A helical minibinder for a KEN domain-containing protein

The target is a KEN domain-containing protein from Clupeocephala, possibly just one domain of it.

Target sequence: MYYIISGGHHPFGKGIHCEVNIFQGKYTLEHVEDEVAKDLIEWMINEDPEKRPTVEDTLAHPYFWPEERRVEYLRKIGNEKEAENCRKAEPSLLHALDQCAEARSFTKWKSKMPPELMKKLDGKKKAYPDNTLGLLRFIRNLHEHYTEDADSVDILTMFPDLFGCVYKFAKKMEWNSRSSLKKLFHREDVR

Its site is a largely hydrophobic, helical surface edged by loops. The binder is a 64-residue minibinder with three helices.

Starting binder sequence: MSDRAFARKAGSLMRALVALAPGFRDRIPEWIASAEAEIERTEDPARKRRLRRILEQLRAIARQ

Predicted complex (target, then binder):
Amino acid sequence: MYYIISGGHHPFGKGIHCEVNIFQGKYTLEHVEDEVAKDLIEWMINEDPEKRPTVEDTLAHPYFWPEERRVEYLRKIGNEKEAENCRKAEPSLLHALDQCAEARSFTKWKSKMPPELMKKLDGKKKAYPDNTLGLLRFIRNLHEHYTEDADSVDILTMFPDLFGCVYKFAKKMEWNSRSSLKKLFHREDVR
Amino acid sequence: MSDRAFARKAGSLMRALVALAPGFRDRIPEWIASAEAEIERTEDPARKRRLRRILEQLRAIARQ
Repeated sequence: MYYIISGGHHPFGKGIHCEVNIFQGKYTLEHVEDEVAKDLIEWMINEDPEKRPTVEDTLAHPYFWPEERRVEYLRKIGNEKEAENCRKAEPSLLHALDQCAEARSFTKWKSKMPPELMKKLDGKKKAYPDNTLGLLRFIRNLHEHYTEDADSVDILTMFPDLFGCVYKFAKKMEWNSRSSLKKLFHREDVR
Repeated sequence: MSDRAFARKAGSLMRALVALAPGFRDRIPEWIASAEAEIERTEDPARKRRLRRILEQLRAIARQ
């Protein structure tokens, strides 16, 4: 069913009509709002057969990552020098991150957090920036230094679009090949 | 991720490929062979179970 799988509005009105469109091969990438799913599909439909993923590449793709690996990725992004220096970030970096977010916004992320947690973690000398990069650094510090609090905060549910936007950004900026990040993309079961 | 969640994500992916990539059906035999080979290589029961789920879904598409 078109609506059940991809989300979006109901352009055809009836379930039977939607099934006919799916079975007749009318299904466009506009109906795939998941950036991670879109990335994998684009790879699988690459015009060059030699550039397409294997079964192993497909199963290792972030589309199939468990939640804990997605959180680990966000922690490692927040550990990069650029996120460590989030309070003095280059404007071009902030613009690139905002472009990958498009209509999604991570400003005012502090208001989504428990107030007691923010009092504990938001530094008295240096507040986290109210932007995506500040959020990433905060997530890193939460998981690195406040593990009990981290267990009680569901980052992926609070920010359902964060992982996809950050993955798109990091891929565009070629961060995923950095030694700190590339191991998350290796197949663990080879051992 | 639970096996149910995995199956749901795998099914969603395959339905999208069938809809968006007309040549995907022609490649299903390659995907089946690759999955079968990987199942033989893999020692981890959880990974085998997930590969068998993918194989089941590929075979179902091939029978359509």

On the target, L40, I41, M44, V55, L59, Y63 and F64 form the nonpolar floor, with Y27, L29 and R52 around it. All structures and changes in binding described here are the predictions of a computational model, not experimental observations. Each mutant is compared with the parent, the best design so far, which is initially the starting binder.

1. With A16G and L20Q, both in the binder's first helix, predicted affinity falls. L20 rests against target Y27 and L29, whereas glutamine only grazes Y3 and I5 in a shifted pose, and glycine gives up A16's light contact with I41. Lost nonpolar contact and a more flexible helix could both contribute. The parent stays.

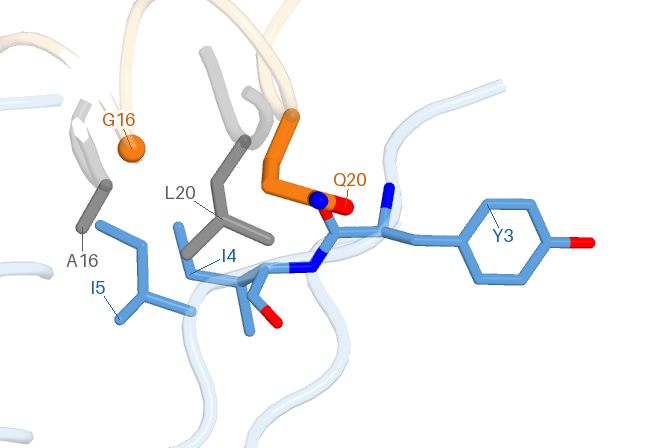
L20Q and A16G near target Y3, I4 and I5, with the old binder laid onto the new pose, old side chains gray, new ones orange and target residues blue. Throughout, dashed lines are the polar contacts of just the one model drawn; some don't hold up in repeat predictions, and the text doesn't count them.

2. The first-helix substitutions A10M and A19I leave computed binding about level. Methionine lies against target F64 just as alanine does, and isoleucine exchanges a faint contact with Y27 for packing against V20. The extra hydrophobic bulk brings no clear benefit, and neither substitution is kept.

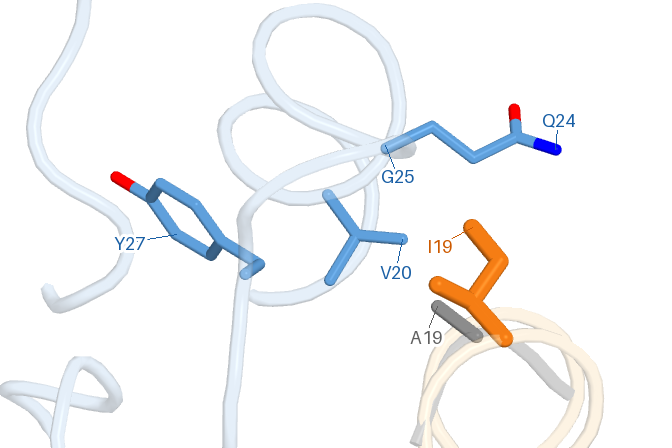
A19I with target V20, Q24, G25 and Y27.

3. The mutant carrying K9S and L13V is predicted to bind far more weakly, and the model cannot place it reliably. In the parent's first helix, K9 hydrogen-bonds with target Y63 and leans against Y63 and F64, while L13 contacts L40, I41, M44, Y63 and F64. Shortening both side chains probably hollows out the center of the interface, though their shares cannot be separated. The pair is discarded.

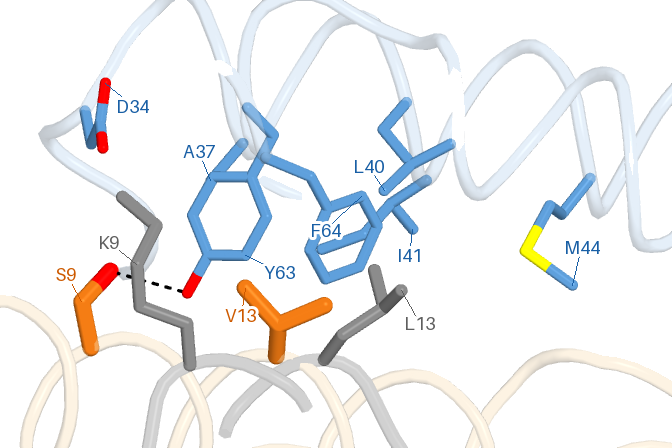
L13V and K9S with target residues including L40, I41, M44, Y63 and F64.

4. Predicted affinity is roughly unchanged by S12D and A21V. Aspartate in the first helix loses serine's marginal contact with target Y63, while valine in the following loop makes firmer contact with I45 than alanine does. The pose shifts and binder L20 leaves target Y27, so gains and losses may cancel. The parent is retained.

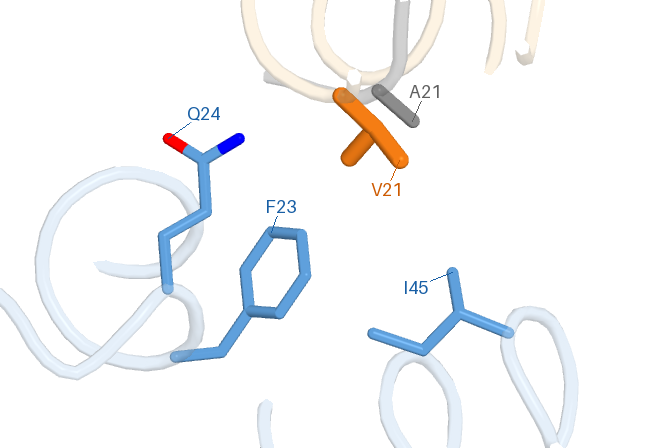
A21V near target F23, Q24 and I45, with the old binder laid onto the new pose.

5. Computed binding goes down sharply with R27I and R41E in the second helix, and no dependable pose emerges. Binder R27 donates a hydrogen bond to the backbone of target M44 and lies against R52 despite their like charges; isoleucine's side chain cannot make that bond. R41 only brushes target E56, but a glutamate there might be repelled. Either could matter, and both are dropped.

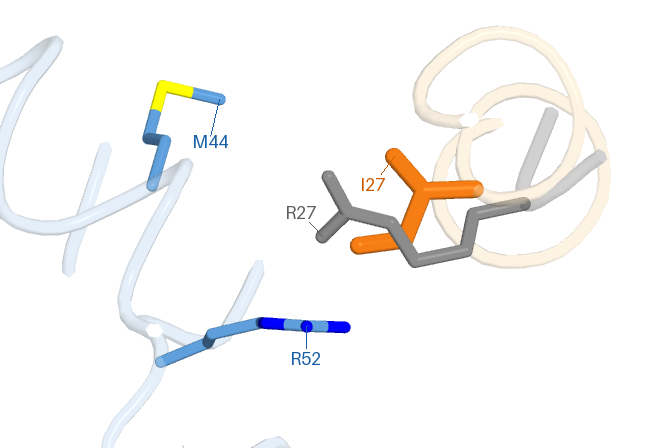
R27I with target M44 and R52, the mutant laid onto the parent's pose.

6. L13F together with A19F gives a mutant predicted to bind more weakly. F13 keeps target L40, I41, M44 and Y63 but trades F64 for F12, and F19 meets I4 instead of skimming Y27. The pose shifts, bringing binder L20 to target C18 and binder F24 to M44. The rings may displace the first helix from a better fit, in spite of these new contacts. The parent stands.

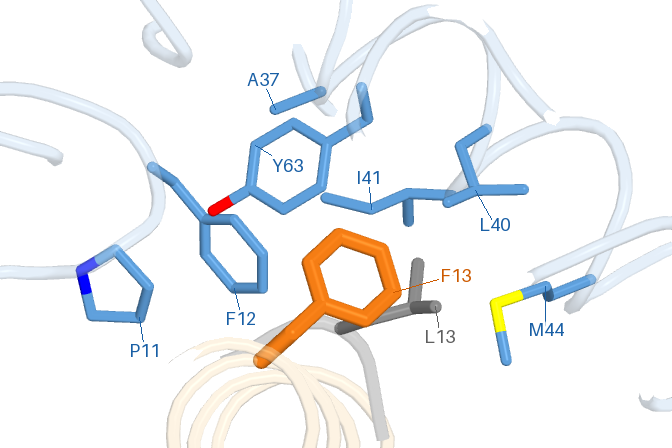
L13F among target F12, L40, I41, M44 and Y63.

7. When A16G is paired with S34N, predicted affinity falls steeply. Asparagine in the second helix keeps serine's contact with target V55 and adds a hydrogen bond to its backbone, while G16 drifts from I41 toward P11 and F12. In the shifted pose, binder L17, L20 and A21 find new partners, but L13 loses Y63 and L20 loses Y27. The added bond evidently does not compensate, and the mutant is set aside. Both A16G mutants lose ground, which casts suspicion on glycine without isolating it.

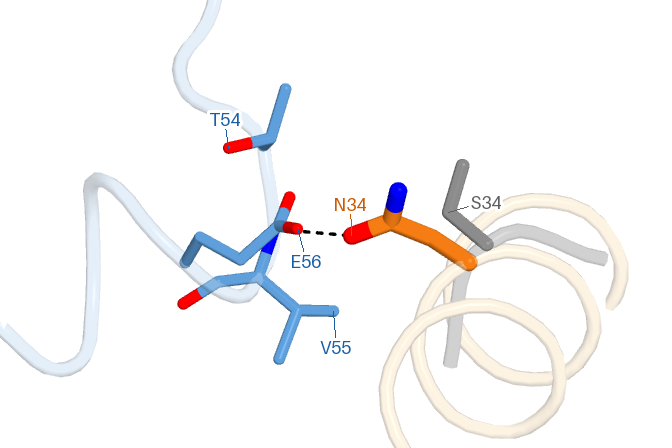
S34N beside target T54, V55 and E56.

8. K9L and R15F, in the first helix, send computed binding down by a wide margin, leaving the pose uncertain. Leucine cannot make the side-chain hydrogen bond that K9 offers the backbone of target Y63, though it removes a positive charge near R70. Binder R15 has no consistent target contact, so the interface suggests no direct cost for replacing it. The cause is unresolved, and neither is adopted.

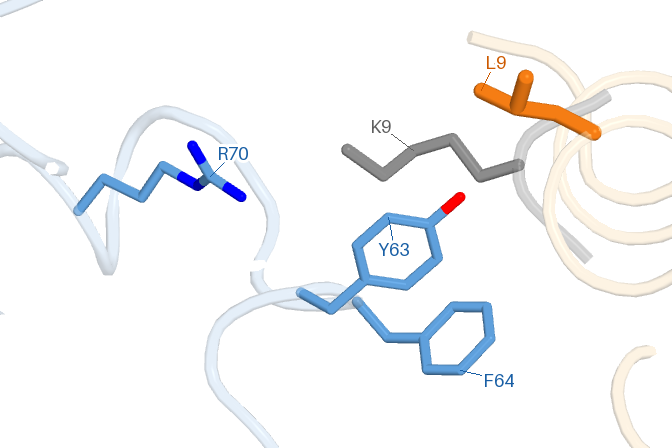
K9L near target Y63, F64 and R70, the mutant laid onto the parent's pose.

9. A mutant with F6W and E38Q is predicted to bind much more weakly. Binder F6, early in the first helix, bridges target L59 and F64; tryptophan retains only F64. In the second helix, glutamine sits against target E56, where E38 faced a like charge. That looks favorable, but the pose shifts and binder L13 loses M44, perhaps because the larger ring fits poorly. The parent remains.

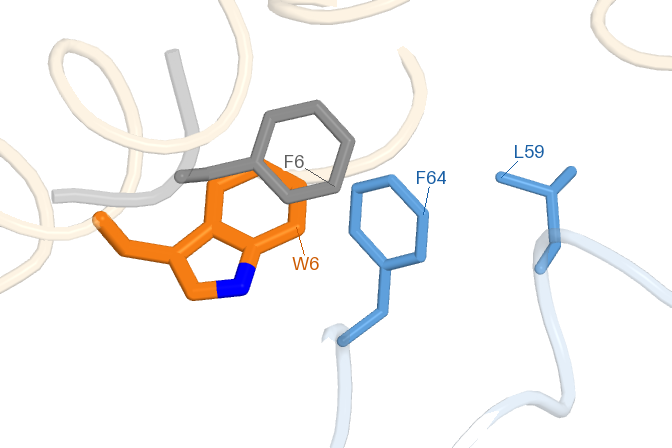
F6W with target L59 and F64.

10. With L20I and R27E, predicted affinity holds about steady. Isoleucine contacts target C18 in place of Y27 and L29. Glutamate gives up the hydrogen bond to M44 but forms a salt bridge with R52, and binder W31 gains target P53. The arginine is therefore replaceable in this combination, possibly because one polar interaction stands in for another. Neither substitution is carried forward.

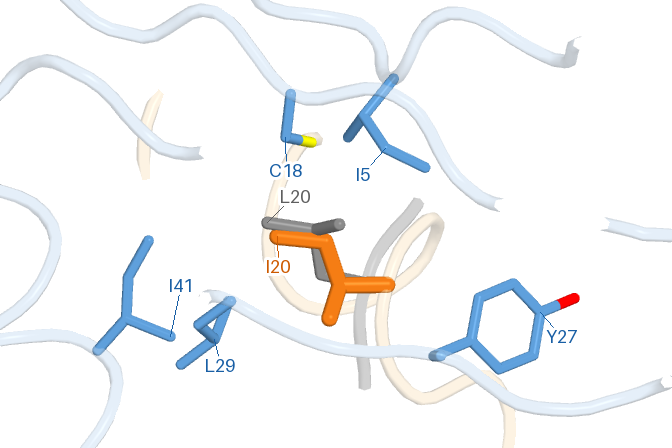
L20I near target C18, Y27, L29 and I41, with the old binder laid onto the new pose.

11. For A19P with E38Q, computed binding goes down a long way, and the model settles on no trustworthy arrangement. A19 has only a faint contact with target Y27 to lose, but proline lacks a backbone NH and may distort the end of the first helix. E38Q removes a like charge near target E56, yet appears in both this mutant and mutant 9, so it cannot be cleared. Both substitutions are rejected.

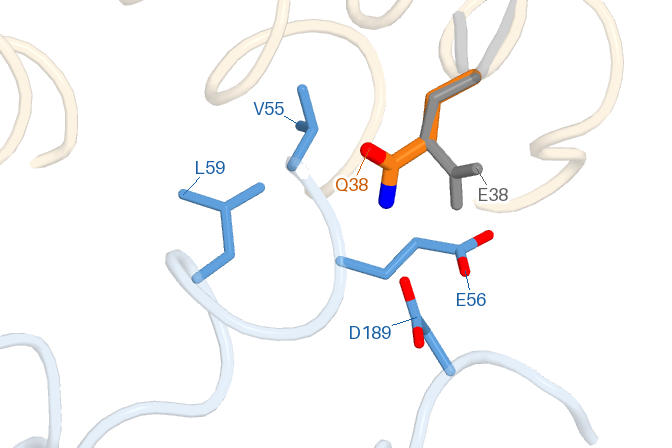
E38Q near target V55, E56, L59 and D189, the mutant laid onto the parent's pose.

12. Combining L20I with A35V makes predicted affinity rise. Valine in the second helix packs against target V55, which alanine scarcely reaches. I20 only lightly meets I5, L29 and I41, in place of leucine's firmer contacts with Y27 and L29, while binder A16 gains target I5. Since L20I brings no net gain in mutant 10, better filling beside V55 is an attractive explanation, although A35V is not tested alone. This mutant becomes the parent.

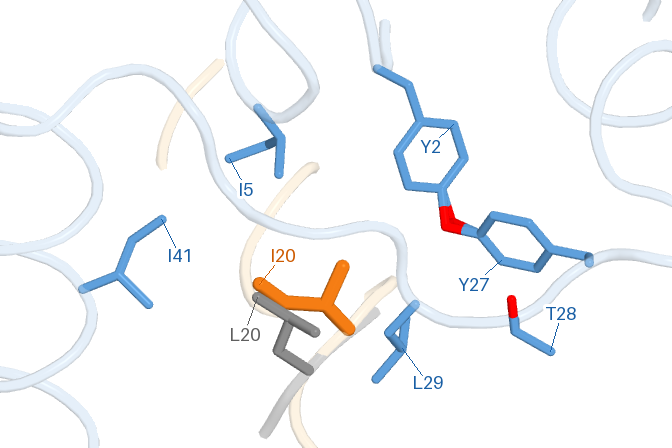
L20I with target I5, Y27, T28, L29 and I41.

13. The mutant with L17A and S34A is predicted to bind more tightly than this new parent. In the first helix, L17's packing against target I41 and M44 dwindles to glancing contacts with these and I45. Position 34 only skims V55, before and after. The pose shifts: binder A16 loses I5, but A19 settles against Y27, and I20 against Y27 and T28. A smaller residue at 17 may let the helix seat better, and alanine at 34 may stabilize the second helix. Both pass into the next parent.

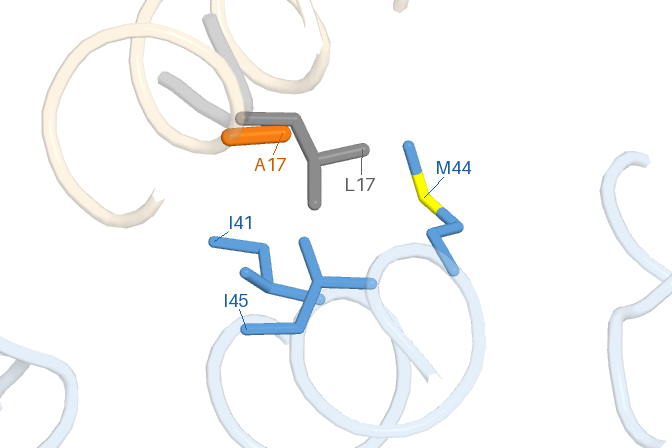
L17A beside target I41, M44 and I45.

14. Computed binding goes down markedly with D3L and F6I in the first helix, and the binder adopts a different pose. L3 touches target E42, where aspartate had no regular partner, but I6 holds no stable contact in place of F6's with L59 and F64. Together with mutant 9, this suggests that phenylalanine's size and flat shape suit that patch, although each test includes a second substitution. The parent is kept.

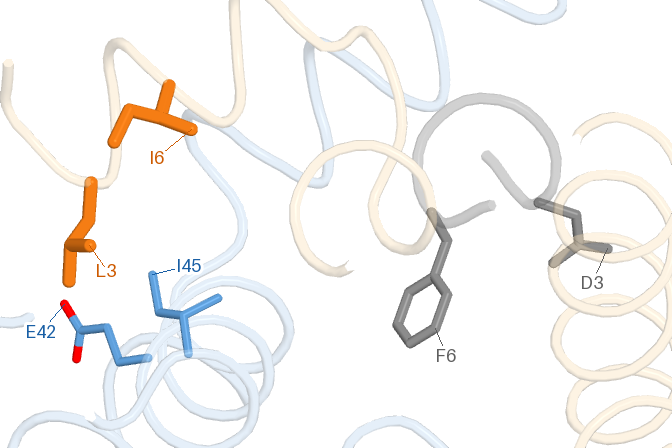
F6I and D3L with target E42 and I45, the old binder laid onto the new pose.

15. K9L with R50V leaves predicted affinity essentially where it is. L9 loses lysine's side-chain hydrogen bond and its charge near target R70, but preserves the backbone bond to Y63 and the packing against Y63 and F64. In the third helix, position 50 exchanges slight contact with D189 for slight contact with R191. Binder M1 and D3 gain a hydrogen bond and a salt bridge, respectively, to R191, while I20 loses T28 and R47 loses its salt bridge to E188. Leucine at 9 is thus tolerable here, pointing to R15F or the earlier background in mutant 8. The parent is unchanged.

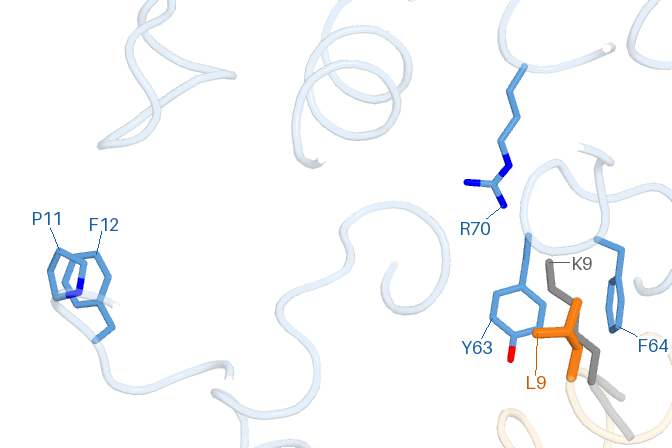
K9L with target F12, Y63, F64 and R70.

The best design is mutant 13, which carries L17A, L20I, S34A and A35V. Its interface is modelled with confidence, and it is predicted to bind more tightly than the starting binder.

Final binder sequence: MSDRAFARKAGSLMRAAVAIAPGFRDRIPEWIAAVEAEIERTEDPARKRRLRRILEQLRAIARQ

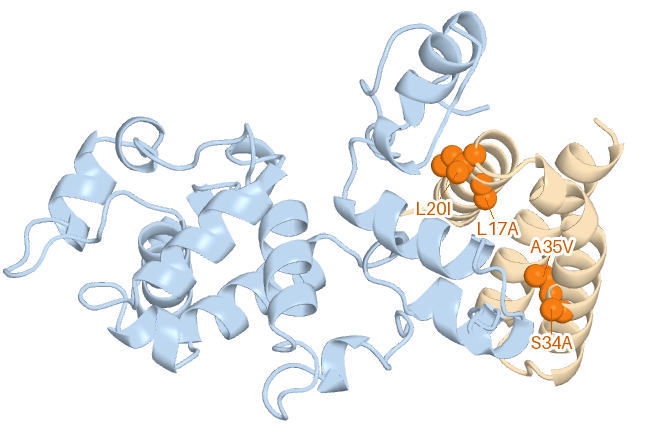
The final complex, with the target pale blue, the binder pale orange and side chains that differ from the start as orange spheres.

The predictions favor a closely fitted hydrophobic face, though every substitution is tested in a pair and individual preferences remain inferences. The binder's first helix supplies phenylalanine at 6 for target L59 and F64, and leucine at 13 for L40, I41, M44, Y63 and F64. Position 9 appears to need enough nonpolar length to cover Y63 and F64, from lysine or, in one setting, leucine. Alanine at 17 and isoleucine at 20 accompany a good fit against Y27, T28, L29 and I41. In the second helix, W31, never varied, covers target M44, V55 and T58, and valine at 35, next to a small alanine at 34, adds packing against V55.

At the rim, the predictions favor a polar side chain at binder 27, either arginine bonding to the backbone of target M44 or glutamate pairing with R52. Binder D44 and R47 form salt bridges with target R191 and E188. They argue against larger or β-branched replacements at 6 and 13, glycine or proline in the first helix, and adding a hydrogen bond or easing a charge repulsion at the expense of the central packing.